# Side-chain preferences of a minibinder against an NFACT RNA-binding domain-containing protein

The surface covered by the binder spans the N-terminal strand of the target, a nearby loop and an adjoining helical region. It mixes aromatic and aliphatic side chains with exposed backbone groups and several charges. The target is a eukaryotic NFACT RNA-binding domain-containing protein, and the binder is a helical miniprotein of 86 residues.

Target sequence: MVFYFKARPEAGDYTIFMGLDKYENEELIKYGFPEDVWFHVDKMSSAHVYVRLHKGQTIDSMSEGLLEDCAQLVKANSIQGNKVNNVDVVYTPWSNLKKINVNK

Starting binder sequence: QNYSAQEYFNALMGADTGDYSDEYGVSVEEVRRLAERSPELRELFERAKALARGMLESVDLEENQARMREIADIAERFAEIAERLQ

Backbone model:
């Protein structure tokens, strides 16, 4: 199950989405689009939050308001993160989420 | 059972559908069973279900952030009461 959120209107028409469990998050990563940007609380357990940028846009063109909406949403899903004054939120284009399983 | 508030929060986010959040040690079913042992937790569980349902039916960011904040408060209450019911 995926939750959907509209970013603040002044940031533009953006939809933010969040997977409920690890299986849904794995599907969102597997079938992501080039304009998807992933957000996560640094060094903590947290929800995975995504925003779909408009075609041709990159993370460098994201407004501060849009970034803040995504960051605050992922922080809201972390009890521990909400209890500290400053929490780092990392974000990266979906294409950077490629994984290689390394054993040993 | 000593689950953290985060574990209860993750479970409660899936309370309407039975789904789980990304990080968890407790299922929605375990949370429901705990709620049956306390009238307060039973009411809070039904409230959490309604909040999670509201998040599936609305895209409004401010409303949904308020819903998540309330679910977080419920999760902390679950952790407190569960510790006393042992």
């Amino acid at each position: 199950m995926v939750f959907y959120f509209k970013a603040r209107p002044e940031a533009g028409d953006y939809t933010i989405f969040m997977g409920l469990d690890k299986y849904e998050n794995e599907e969102l990563i597997k079938y992501g689009f080039p304009e998807d940007v992933w957000f996560h609380v640094d060094k903590m357990s947290s929800a995975h939050v995504y925003v779909r940028l408009h075609k041709g846009q990159t993370i460098d063109s994201m407004s501060e308001g849009l970034l803040e909406d995504c960051a605050q949403l992922v922080k809201a899903n972390s009890i521990q993160g909400n209890k500290v004054n400053n929490v780092d939120v990392v974000y990266t284009p979906w294409s950077n989420l490629k994984k290689i399983n390394v054993n040993k | 059972q000593n689950y953290s508030a985060q574990e209860y929060f993750n479970a409660l986010m899936g309370a309407d559908t039975g789904d789980y959040s990304d990080e968890y040690g407790v299922s929605v079913e375990e949370v429901r069973r705990l709620a049956e042992r306390s009238p307060e937790l039973r009411e809070l569980f039904e409230r959490a279900k309604a909040l999670a349902r509201g998040m599936l039916e609305s895209v409004d960011l401010e409303e949904n952030q308020a819903r998540m904040r309330e679910i977080a408060d419920i999760a902390e209450r679950f952790a407190e009461i569960a510790e006393r019911l042992q």

All structures, and all judgements of whether an edit strengthens, weakens or maintains binding, are computed rather than measured. Each mutant is compared with the baseline, the best design so far, and only an edit predicted to improve on it is carried forward.

## 1. A52->M

A52->M, in helix 3, is predicted to be harmless. Alanine only grazes target F3, whereas the longer methionine rests against it. The added contact brings no evident gain, so alanine stays.

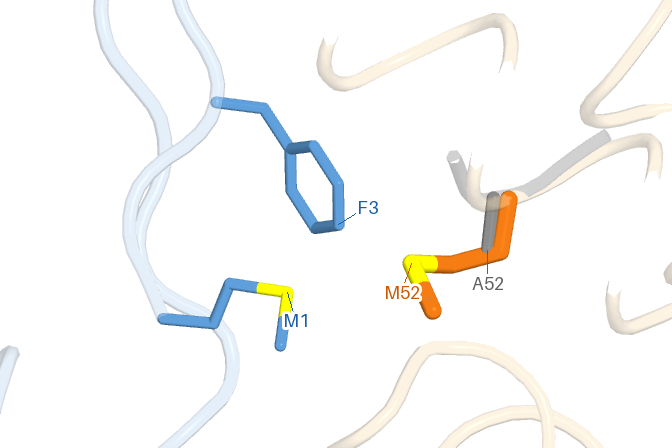
A52->M beside target M1 and F3, with the old side chain in gray, the new one in orange and target residues in blue. Throughout, dashed lines are the polar contacts of just the one model drawn; the text follows the consensus of the predictions, so the two can differ.

## 2. F9->I

F9->I is predicted to impair binding severely. The helix 1 phenylalanine lies against target N77 and I79, but the mutant cannot be placed reliably on the target. Isoleucine, although hydrophobic, probably lacks the reach and flat face of the ring.

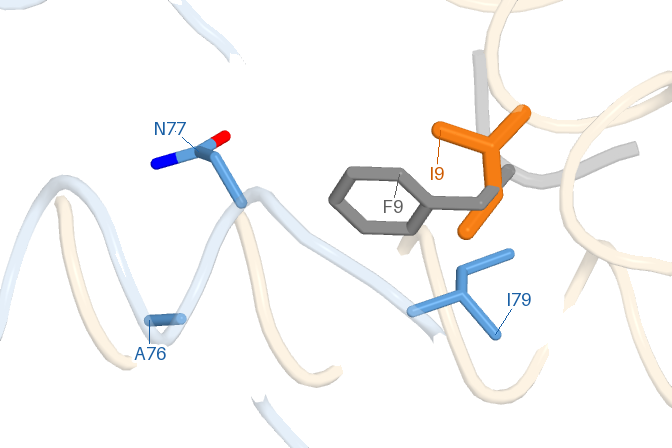
F9->I with target A76, N77 and I79.

## 3. A72->K

A72->K gives a far poorer predicted binder. This helix 4 alanine just brushes target I79, and with lysine no dependable binding mode emerges. There may be too little room for a long, charged side chain.

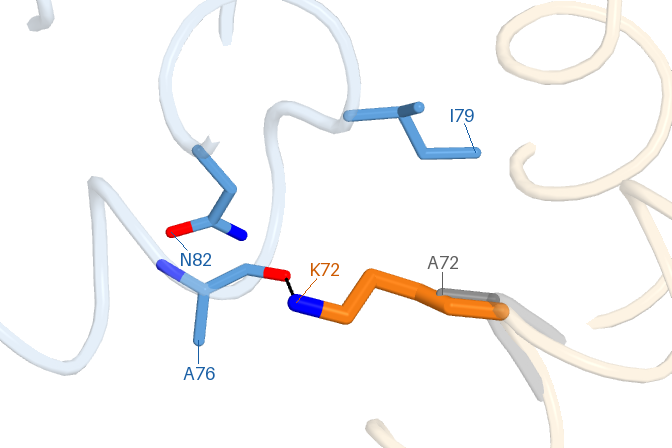
A72->K near target A76, I79 and N82.

## 4. T17->W

T17->W is expected to reduce affinity sharply. Threonine, in helix 1, contacts target M1, while the tryptophan mutant has no well-defined position on the target. The bulky indole plausibly crowds the target's N-terminus.

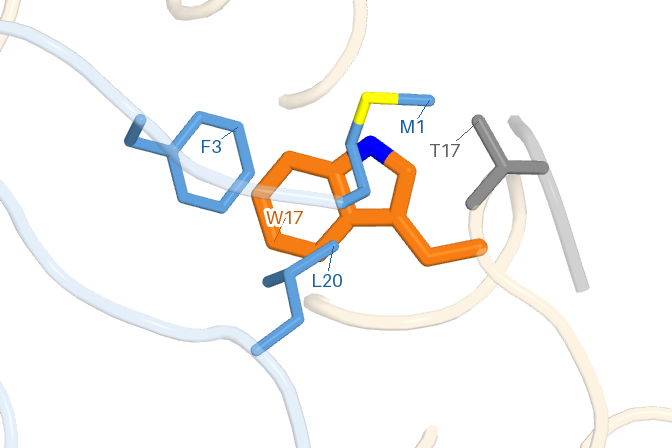
T17->W superimposed on the earlier design's pose, with target M1, F3 and L20.

## 5. V59->A

Predicted binding is essentially unchanged by V59->A. This loop valine touches target Y4, F5 and K6; alanine retains packing only with F5, and binder M68 loses contact with target L73. The backbone hydrogen bond to target K6 survives, which may explain the tolerance. The baseline keeps valine.

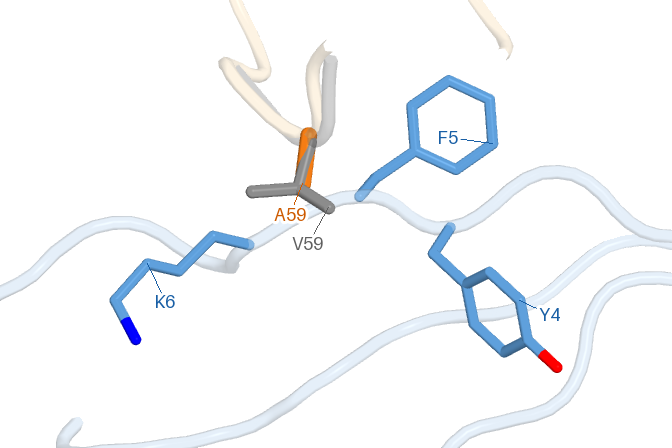
V59->A alongside target Y4, F5 and K6.

## 6. L61->R

L61->R is predicted to be very harmful. Leucine, in helix 4, nestles among target F5, D69 and L73, and arginine leaves the complex uncertain. Despite the nearby aspartate, this site seems too hydrophobic for a guanidinium group.

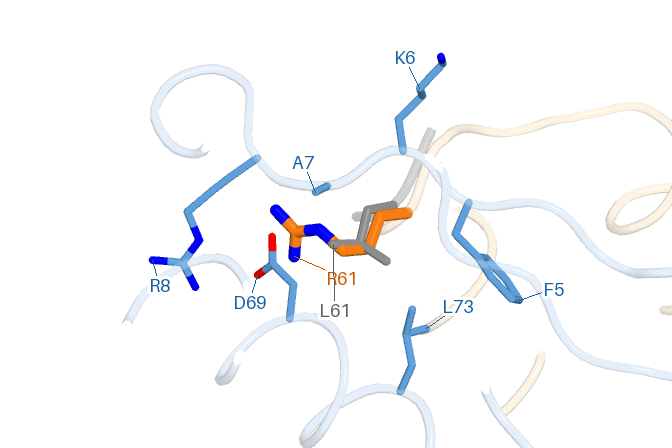
L61->R among target residues including F5, D69 and L73.

## 7. Y24->W

Y24->W is expected to leave affinity about the same. The loop tyrosine makes glancing contact with target K22, while tryptophan settles on target L20 and D21. The new packing offers no apparent advantage, and the edit is not retained.

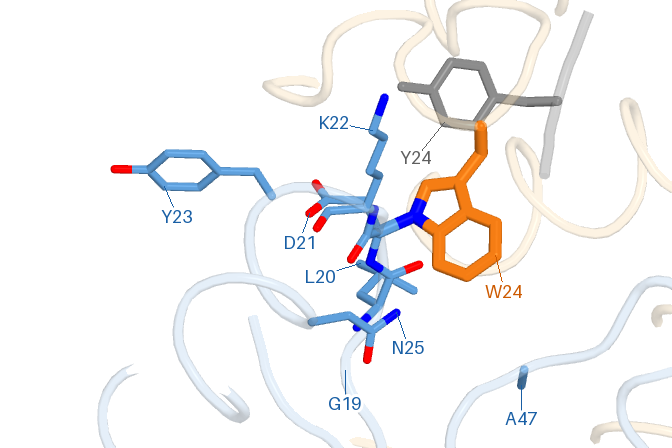
Y24->W near target L20, D21, K22 and their neighbours.

## 8. E23->Q

With E23->Q, the design is a poorer predicted binder. The loop glutamate has no persistent partner, whereas glutamine touches target K22. Contacts alone do not explain the loss, though removing a negative charge may weaken attraction to that lysine.

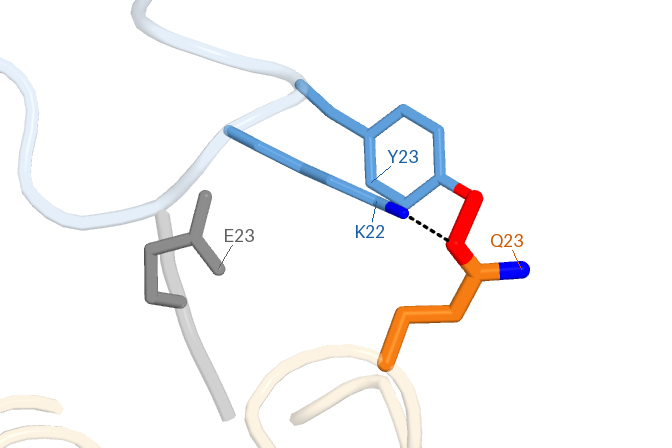
E23->Q with target K22 and Y23, the old binder superimposed on the new pose.

## 9. D19->F

D19->F is predicted to impair binding greatly. The loop aspartate makes no lasting target contact, yet the mutant yields no trustworthy complex. Lost contacts cannot account for this; phenylalanine may instead disturb the shape of the loop.

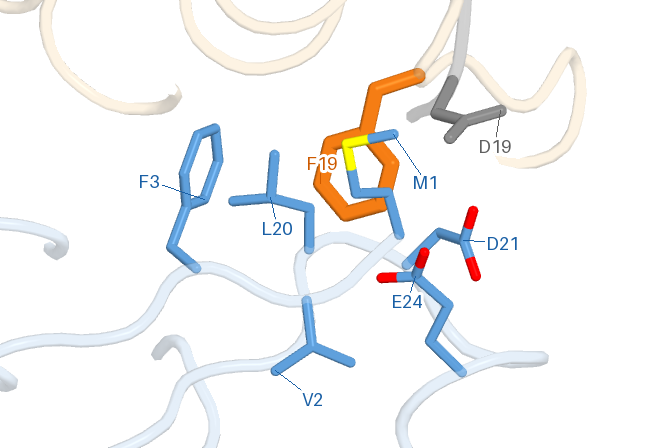
D19->F near target residues including M1, F3, L20 and D21.

## 10. M13->W

M13->W produces a much poorer predicted binder. The flexible helix 1 methionine fits against target F3 and L20, but with tryptophan the binder's placement becomes unreliable. A large, rigid ring presumably cannot adapt to the same space.

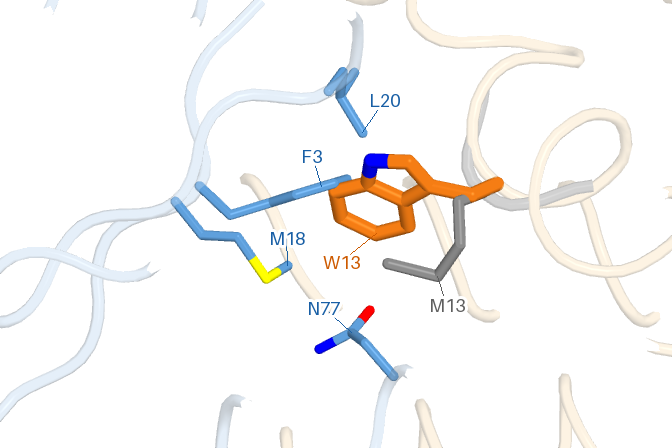
M13->W overlaid on the earlier design's pose, with target F3, M18, L20 and N77.

## 11. F9->R

F9->R is expected to reduce affinity substantially. Arginine hydrogen-bonds to target N77 but gives up the ring's packing against N77 and I79, and binder Q6 loses its hydrogen bonds to their backbone. Binder N10, Q65 and M68 gain contacts with target D21, L73 and N77, respectively, apparently without compensating. Like isoleucine, arginine seems a poor substitute for an aromatic ring here.

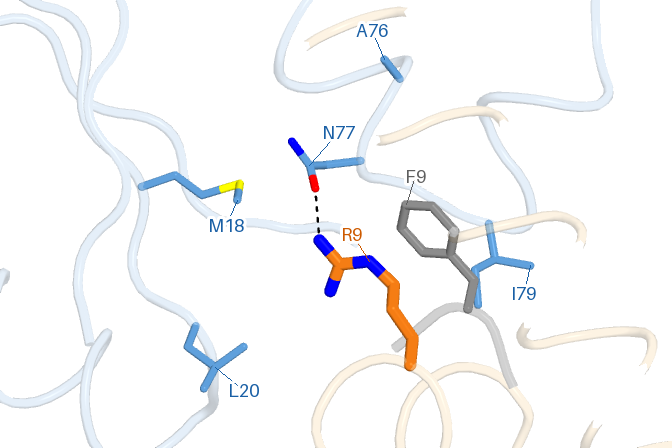
F9->R with target residues including A76, N77 and I79.

## 12. L56->R

L56->R is predicted to improve binding and enters the baseline. Leucine, in helix 3, lies against target M1 and F3. Arginine preserves that packing and adds a hydrogen bond to the backbone of target M1. Its aliphatic stem probably stands in for leucine while its polar tip supplies the gain.

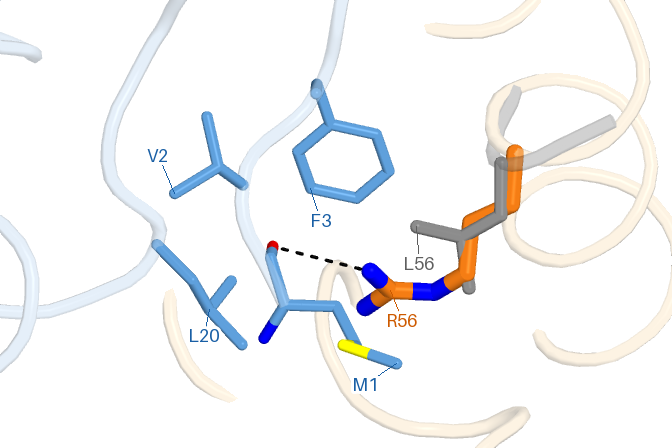
L56->R beside target M1, V2, F3 and L20.

## 13. F9->Y

F9->Y is expected to enhance affinity, and it joins R56 in the baseline. Tyrosine packs against target N77 and I79 as phenylalanine does, and also hydrogen-bonds to N77. Comparison with arginine at this position suggests that the bond helps when the ring is preserved.

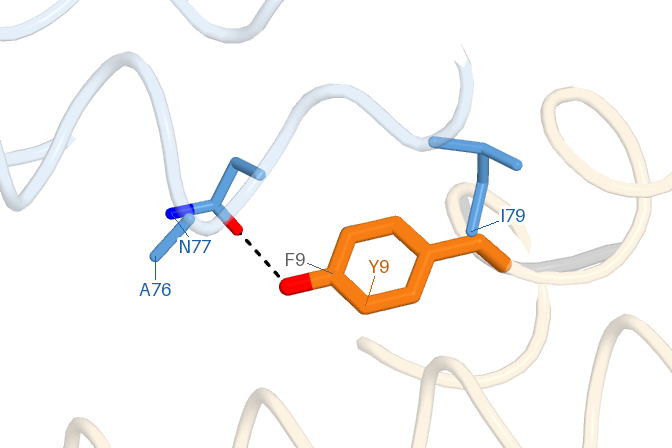
F9->Y beside target A76, N77 and I79.

## 14. R56->K

R56->K is predicted to be harmful, so arginine remains. Lysine still rests on target M1 and F3 but loses the hydrogen bond to the M1 backbone, while binder T17 gains contact with M1. Since the charge is unchanged, arginine's advantage probably lies in its reach and hydrogen-bonding geometry.

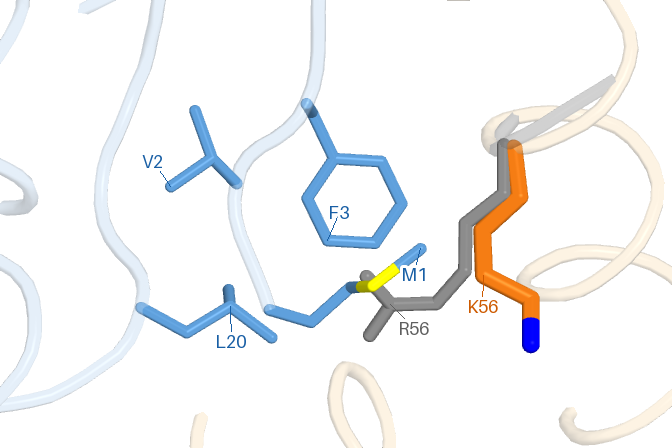
R56->K with target M1, V2, F3 and L20.

## 15. R84->A

R84->A is predicted to be harmless but brings no gain, and the baseline stands. Neither residue at this helix 4 position engages the target consistently, in keeping with a site outside the interface.

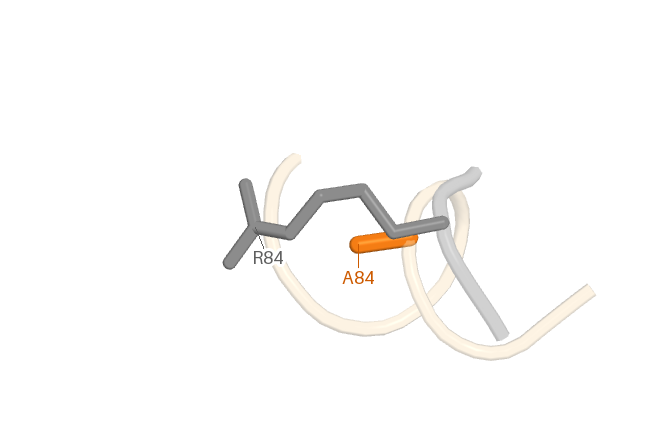
R84->A, with no target residue close enough to be drawn.

## 16. L61->P

A far poorer predicted binder results from L61->P. Proline abandons leucine's contacts with target F5, D69 and L73 and merely skims target K6. Binder M55 also leaves target F5, and binder V59 leaves target Y4, although binder M68 gains target A76. Proline probably underfills the site and may distort helix 4.

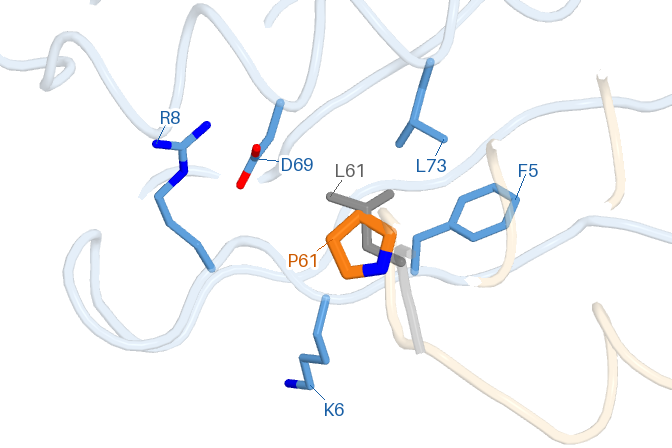
L61->P among target F5, K6, R8, D69 and L73.

## 17. Q6->M

Q6->M is predicted to impair binding severely. Glutamine, in helix 1, touches target I79 and hydrogen-bonds to the backbone of target N77 and I79; methionine contacts both but cannot replace those bonds. Binder A5 and Y9 also lose their packing in this region, while binder E23 gains a hydrogen bond to the backbone of target K22. The glutamine amide thus appears to hold helix 1 in position.

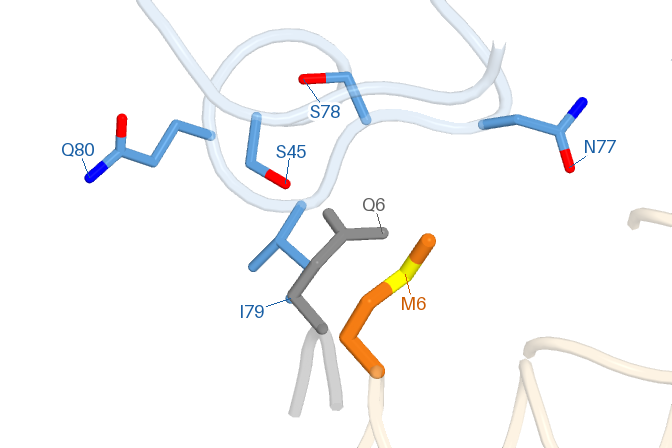
Q6->M with target S45, N77, S78, I79 and Q80.

## The resulting design and its interface

The best design overall carries F9->Y + L56->R and is a far better predicted binder than the starting design.

Final binder sequence: QNYSAQEYYNALMGADTGDYSDEYGVSVEEVRRLAERSPELRELFERAKALARGMRESVDLEENQARMREIADIAERFAEIAERLQ

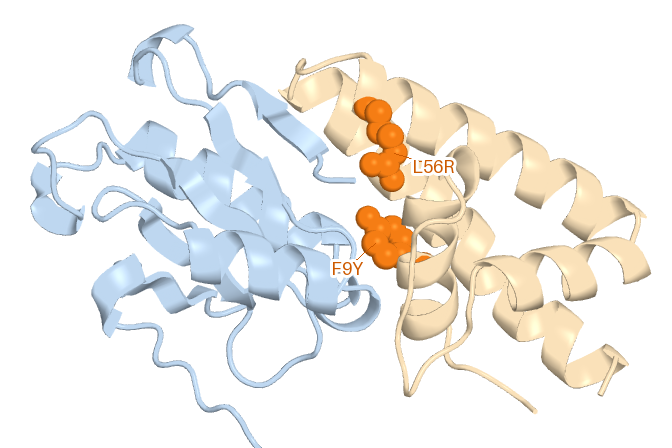
The whole final complex, with the target in pale blue, the binder in pale orange and the side chains that differ from the start as orange spheres.

The predictions favor a hydrophobic centre flanked by well-placed hydrogen bonds. Binder M13, M55, L61, N64 and M68 cover target F3, F5 and L73, with flexible methionine preferred at 13 and leucine at 61. Against target N77 and I79, they favor the amide of binder Q6 and an aromatic ring at position 9, best of all tyrosine. At the target's N-terminus they favor binder R56, which both packs and reaches the backbone. Binder position 59 appears to contribute mainly through its own backbone, while binder E23 and E76 form salt bridges with target K22 and K83.

The changes to avoid in the binder, by the same predictions, are bulky aromatics at 13, 17 and 19, lysine at 72, arginine or proline at 61, and loss of the amide at 6, the ring at 9 or the charge at 23. Extra packing alone, as at 52 and 24, offers little. The favored edits keep existing packing and add a hydrogen bond.